The starting design was an antibody Fv directed at TsaE, a tRNA threonylcarbamoyladenosine biosynthesis protein from Chitinophagales.

Target: MTKNFSLSSLERLPDLASEIFLFCPNKKIFALSGEMGSGKTTLIGALCRMLGVKDRVTSPTFPIVNEYYATGRISHIDLYRLNSISEVLNIGIEEYLAGNEYCFIEWPQLIKILLPSDTVFIKIECDKEKRKITITSS

Starting design: VH: DVQLQESGPGLVKPSQSLSLTCTVTGYSITSVDFWNWIRQFPGNELEWMGYIDFDGDTAYNPSLKSRISITRDTSKNQFFLQLNPVTTEDTATYYCARLDHGGRYLAYWGQGTLVTVSA VL: DIKMTQSPSLMSASPGEKVTMTCSASSSISYVYWYQQKPRSSPKPWIYLTSKLISGVPARFSGSGSGTSYSLTISSMEAEDAATYYCQQILLNTLTFGAGTKLEIK

Backbone model:
């Protein structure tokens, strides 16, 4: 199942986050694709705020994984710097995927096959100042 | 019912390009799955060549990376293999297959098409 | 790169015999996938996630293993089980097959 959204203003980001959760009820694993600066971390921040996260959500490009807490653990993973299977295995990705906990993944390309069947894929495409968001879920 | 069907020329000359089409029916290639090319040599060895996924992203076998291109036409629900240049060692039966994202196995295979590379 | 080594390359079994074939990886992997192929047919998925049977696969088949060593077992050989069996692994976004074990009926 696929749904498209347009985002022309950051003011509408909470509405988009709400629509994403309505389209993907009971989904926990979210994989976000898009070019550098496309808004992946910003959208994850909006999704995390909808889940009750109070902390500032920043890109975990260097630490690889940030954890946030609301009613439970929420993991934010950035795979941009990873290039090999051993690096992916070393962060314990399978443990984050196996739990019934929210997990948001930036730069998922190397591991798309490994992701669970109930993963929600979000693609962000830039057209000047507008964003086209494509949500794909099974 | 999901069906995959390979098509293309059965004979190709060395140093030329091999081009194959996989036509998919009963399932959209833009749905969450991975669309693969696999070949089987005359000695029955299987080699995964590469895929194009539901987003249009590709991955290739490193041994083929300089020669392979996989593309798609979503309006025709088709994906394509290009291998250039070919040698007689590329003689094989070529399969297209759908990799099931959730189970991580090649769930549906085409019937295969024999491609002979000969002068 | 992960190499997958299947052993033996050829074997025979009589009806009712227990059959075990192996698949070894050059370094540790998480899961193995098995395919059955009969002459003039494309490979069919058979066992996934090391030990789970594809729907329709007879219960006499089982898969096991971890790390670098995996196996496919037939508890009691039947004539219809004569085929070539391939193991496969996924390393991130790439796939590697073993060379196959050809199983013949005596």

Numbering runs sequentially along each chain. Antibody residues are marked HC (heavy chain) or LC (light chain), and unmarked residues belong to the target. All structures and binding effects here are model predictions, and experiments might show otherwise.

The Fv sat across a helical patch and a neighboring sheet. HC D53, HC D55 and HC D57 formed salt bridges with K112, while HC F34, HC Y51 and LC I90 gathered around I113. CDR-H3 met the stretch from K112 to S117, HC V32 and HC F54 lay against F121 and T136 in the sheet, and CDR-L3 covered I85 and V88.

## Design 1: HC R104Y

HC R104, in CDR-H3, rested against I113 and L114. With tyrosine there, predicted binding was far weaker. The variant could not be placed reliably on the target, perhaps because a rigid ring cannot follow the path of arginine's flexible chain.

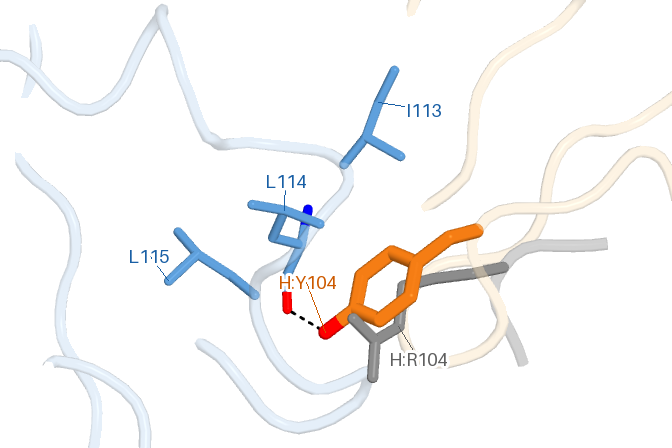
HC R104Y near I113, L114 and L115, with the old side chain gray, the new one orange and target residues blue. Throughout, dashed lines are the polar contacts of just the one model drawn; a bond that most other predictions lack is treated as absent in the text.

## Design 2: HC D57N

In CDR-H2, HC D57 paired with K112. Its amide counterpart was predicted to destabilize the complex severely. No dependable binding geometry emerged. Asparagine keeps the shape but drops the charge, so it probably gave up the salt bridge with nothing to compensate.

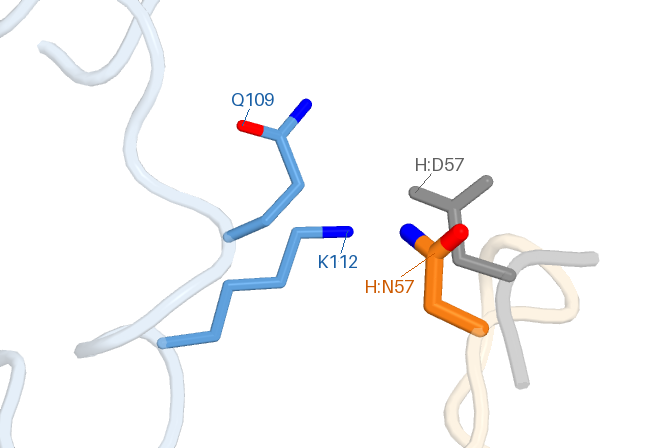
HC D57N beside Q109 and K112.

## Design 3: HC R104L

Leucine next replaced the arginine lying against I113 and L114. This design was far inferior by the score, and its placement was uncertain. Although both neighbors are hydrophobic, the position seemed to need arginine's reach or polar tip.

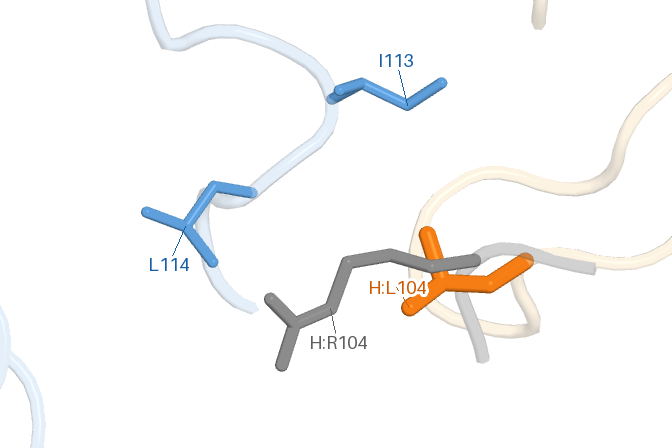
HC R104L with I113 and L114.

## Design 4: HC V32Y

HC V32, in CDR-H1, contacted F121 and T136. Tyrosine was predicted to bind worse. The model found no convincing arrangement, possibly because the ring was too large for the space against the sheet.

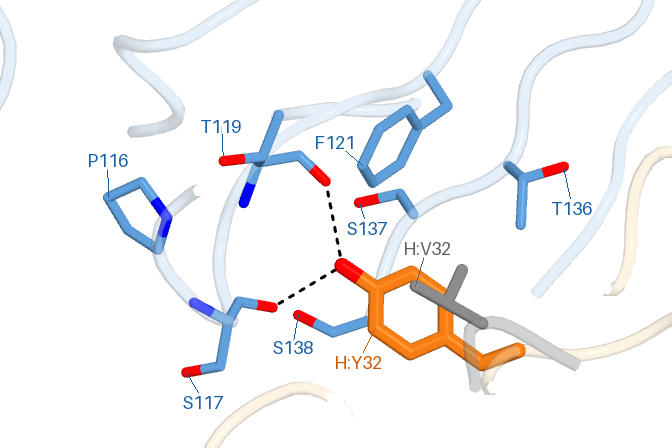
HC V32Y among residues including F121, T136 and S137.

## Design 5: HC L99V

HC L99, in CDR-H3, only grazed I113. Shortening it to valine was predicted to be deleterious and left the docking uncertain. So slight a contact hardly explains this; the leucine may instead have supported its own loop.

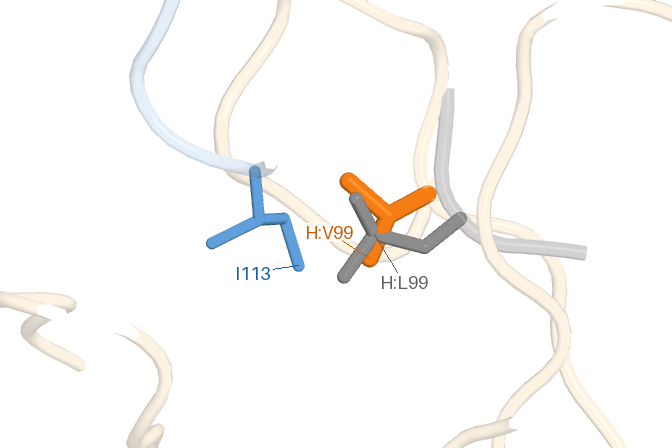
HC L99V near I113.

## Design 6: LC L92Y

LC L92, in CDR-L3, lay against I85 and V88. Tyrosine was predicted to stabilize the complex, and this became the best design so far.

The ring kept I85 and, in place of V88, reached L89, I111 and L114, plausibly burying more hydrophobic surface. Elsewhere, HC D55 settled against K123, and HC D57 gained packing and a hydrogen bond with Q109.

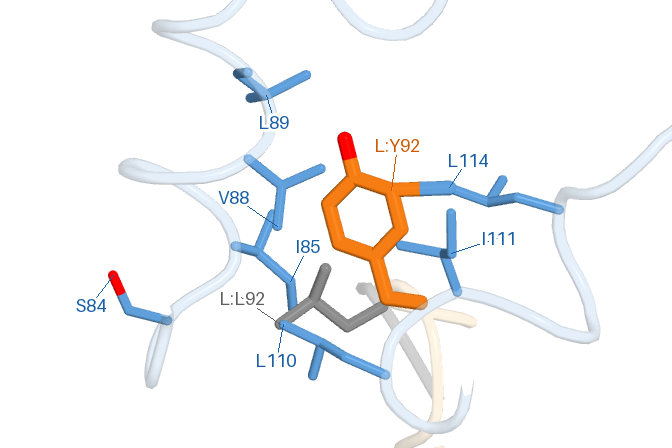
LC L92Y amid residues including I85, V88, L89, I111 and L114.

## Design 7: HC F34V/R104I

HC F34, in CDR-H1, touched K112 and I113. HC R104 by now both contacted I113 and L114 and hydrogen-bonded to their backbone. Replacing the two together made predicted binding much weaker, with no trustworthy placement.

Valine offers less surface than phenylalanine, and isoleucine's side chain cannot donate hydrogen bonds. Either could have mattered, although the result agreed with the earlier substitutions of this arginine.

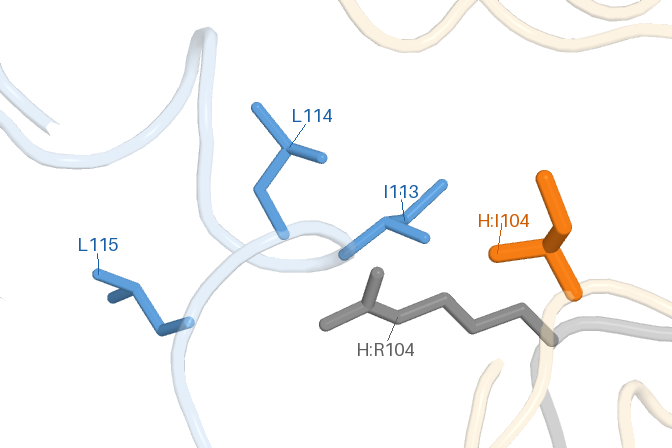
HC R104I near I113, L114 and L115, with the variant laid onto the earlier design's pose.

## Design 8: HC D57Y

HC D57 held both its salt bridge to K112 and its hydrogen bond to Q109. Tyrosine was predicted to be neutral and was not carried forward.

The ring lost both polar interactions but lay against S33 and Q109. That packing may have repaid the lost charge in a way the smaller asparagine could not.

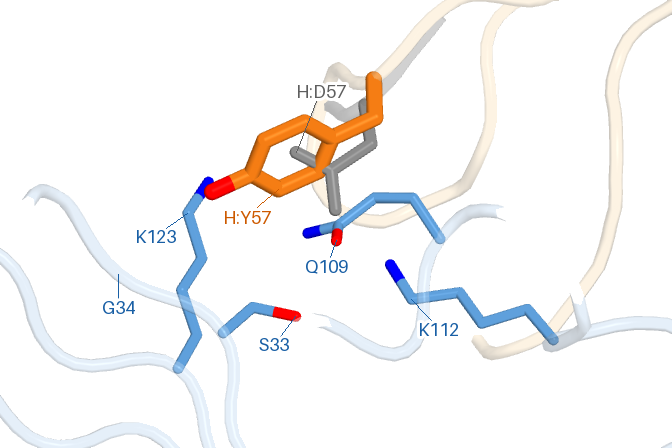
HC D57Y with S33, G34, Q109, K112 and K123.

## Design 9: LC L91V

LC L91, in CDR-L3, leaned on I85. Valine left predicted binding about the same, so leucine stayed. The shorter side chain scarcely reached I85, HC D57 lost its hydrogen bond to Q109, and LC Y92 lost touch with L89. These contacts apparently counted for little here.

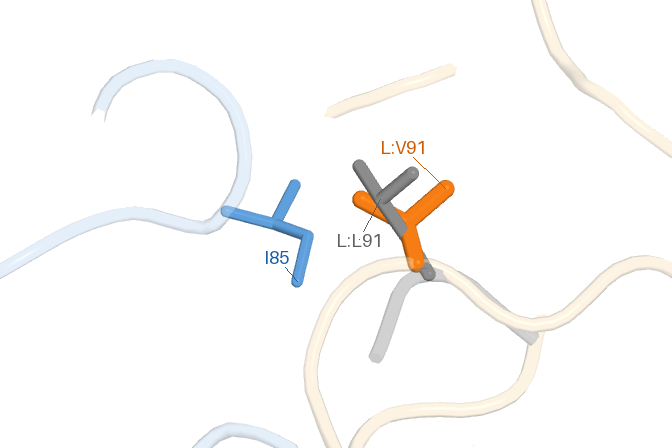
LC L91V next to I85.

## Design 10: HC D55E

HC D55, in CDR-H2, formed a salt bridge with K112 and rested against K123. Glutamate was superior by the score and joined LC Y92 in the best design so far.

The contacts were unchanged and so do not explain the gain. An extra methylene may have let the carboxylate meet K112 with less strain.

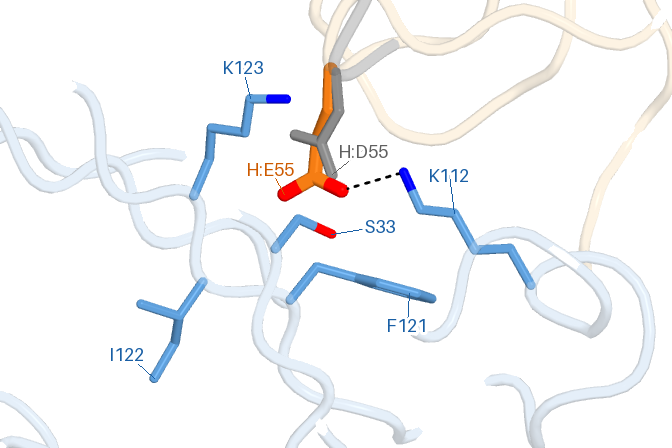
HC D55E near residues including K112 and K123.

## Design 11: HC H101V

HC H101, in CDR-H3, hydrogen-bonded to the backbone of K112 and L115 and touched I113 and F121. Valine was predicted to be strongly deleterious, and the complex could not be modelled with confidence. A small aliphatic side chain would lose both the ring's packing and its hydrogen bonding, the likely cause.

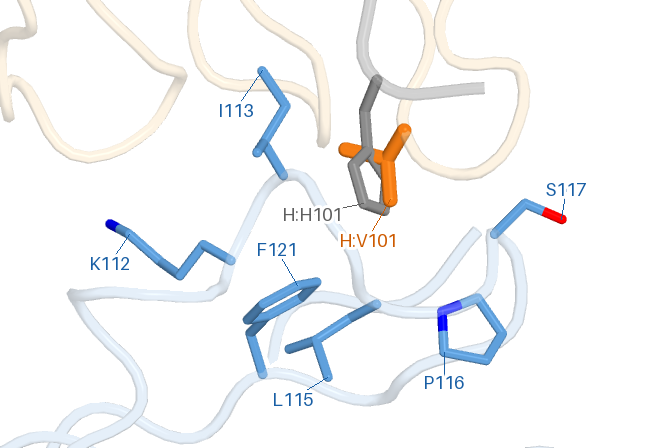
HC H101V among residues including K112, I113, L115 and F121.

## Design 12: HC T30G

HC T30, in CDR-H1, made only glancing contact with T2. The glycine variant was predicted to bind far worse.

Glycine brushed T2 and T136, and HC L99 moved against I113, none of which accounts for the drop. Glycine's flexibility may have loosened the loop carrying HC V32 and HC F34.

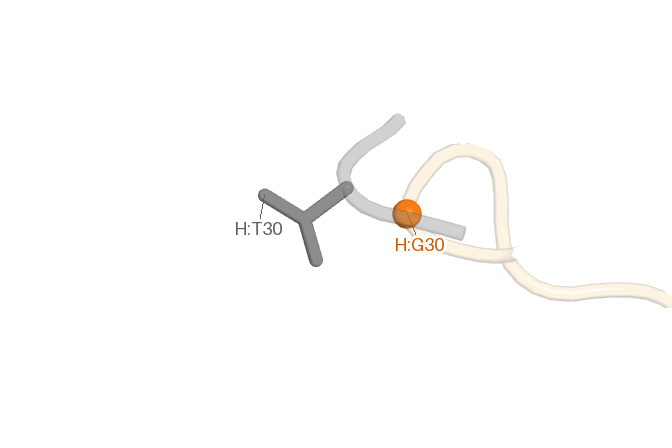
HC T30G, with no target residue close enough to be drawn.

## Design 13: LC Y92D

LC Y92 now covered I85, V88, L89, L110, I111 and L114. Aspartate was predicted to destabilize the complex.

It made only a hydrogen bond to the backbone of I85. LC N93 and HC E55 gained backbone hydrogen bonds, but HC D57 left Q109 and HC R104 lost its bond to I113. Trading hydrophobic cover for a charge probably suited this greasy patch poorly.

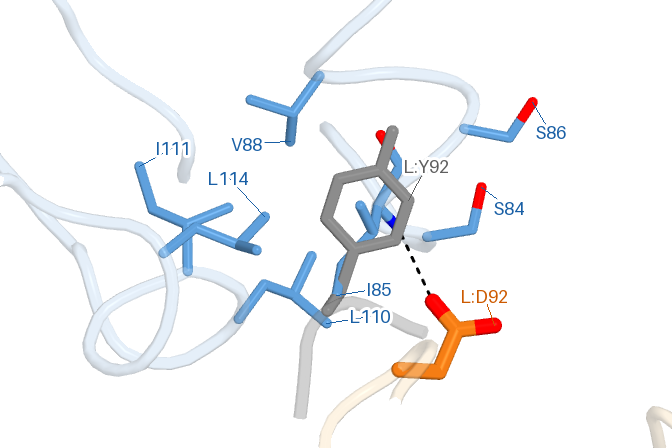
LC Y92D facing residues including I85, V88, L110 and L114.

## Design 14: HC V32I/D57Y

At this stage HC V32 touched T136, while HC D57 engaged Q109 and formed salt bridges with K112 and K123. The double substitution was predicted to be beneficial and became the best design so far.

HC I32 reached F121, T136 and S137, suggesting that a modest enlargement fitted where tyrosine had not. HC Y57 lay against S33, Q109 and K123 and hydrogen-bonded to the backbone of G34. HC E55 gained a backbone hydrogen bond to K123, although that lysine also came near the like-charged HC R72 of the framework. HC D57Y alone had been neutral, but that was before HC D55E, so neither substitution could be given sole credit.

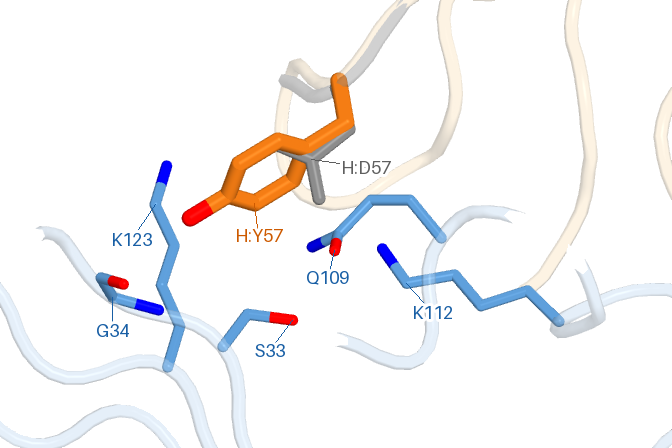
HC D57Y, one of the paired substitutions, with S33, G34, Q109, K112 and K123.

## Design 15: HC F34W

HC F34 still lay against K112 and I113. With tryptophan, predicted binding was weaker.

The indole kept both contacts, HC F54 gained one with K112, and HC Y57 lost its hydrogen bond to G34. HC H101 exchanged its bond to the backbone of K112 for one to I113. The larger ring seemed to displace well-seated neighbors.

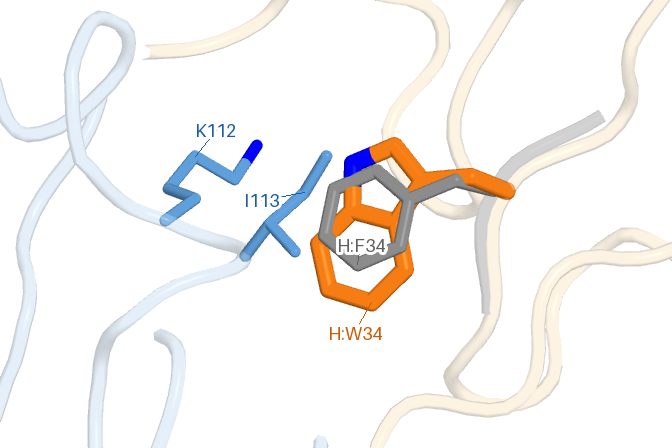
HC F34W against K112 and I113.

## Design 16: LC Y92L

This substitution restored leucine where LC Y92 spanned the patch from I85 to L114. It was predicted to bind better and was kept.

Leucine touched only I85, V88 and L110, so contact area does not explain the gain. The heavy chain had changed since tyrosine was first favored, and the preference may have depended on that background.

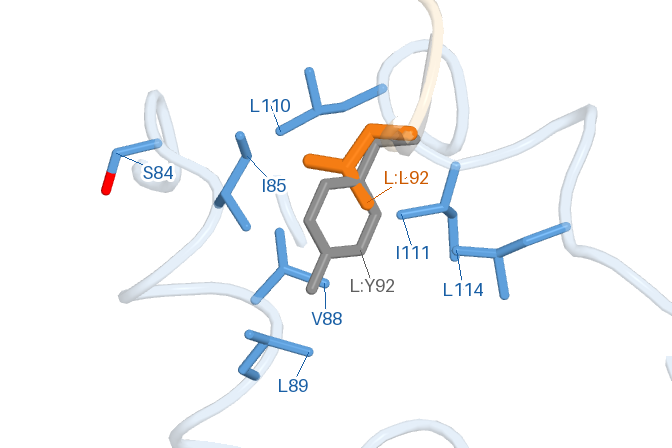
LC Y92L near residues including I85, V88 and L110.

## The final design

Design 16 was the best overall. It differed from the start by HC V32I/D55E/D57Y, had a confidently modelled interface, and was predicted to bind far better.

Final design: VH: DVQLQESGPGLVKPSQSLSLTCTVTGYSITSIDFWNWIRQFPGNELEWMGYIDFEGYTAYNPSLKSRISITRDTSKNQFFLQLNPVTTEDTATYYCARLDHGGRYLAYWGQGTLVTVSA VL: DIKMTQSPSLMSASPGEKVTMTCSASSSISYVYWYQQKPRSSPKPWIYLTSKLISGVPARFSGSGSGTSYSLTISSMEAEDAATYYCQQILLNTLTFGAGTKLEIK

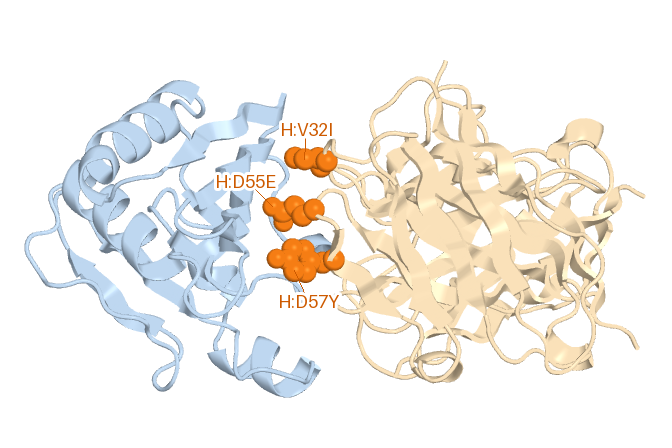
The whole final complex, with the target pale blue, the binder pale orange and side chains that differ from the start as orange spheres.

The predictions favor a binder that meets K112 with acids, here HC D53 and HC E55, and surrounds I113 with HC F34, HC Y51 and LC I90. The backbone from K112 to L115 calls for hydrogen-bonding side chains, supplied by HC H101 and HC R104. The sheet at F121 and T136 suits HC F54 and a medium aliphatic residue at HC 32, while the I85 and V88 patch prefers hydrophobic cover at LC 92, with leucine favored in the final setting. HC 57 can offer either a negative charge or an aromatic ring.

They argue against replacing HC H101 or HC R104 with hydrophobic residues, and against tyrosine at HC 32, tryptophan at HC 34, asparagine at HC 57 and aspartate at LC 92. They also favor keeping HC T30 and HC L99, however little those residues touch the target.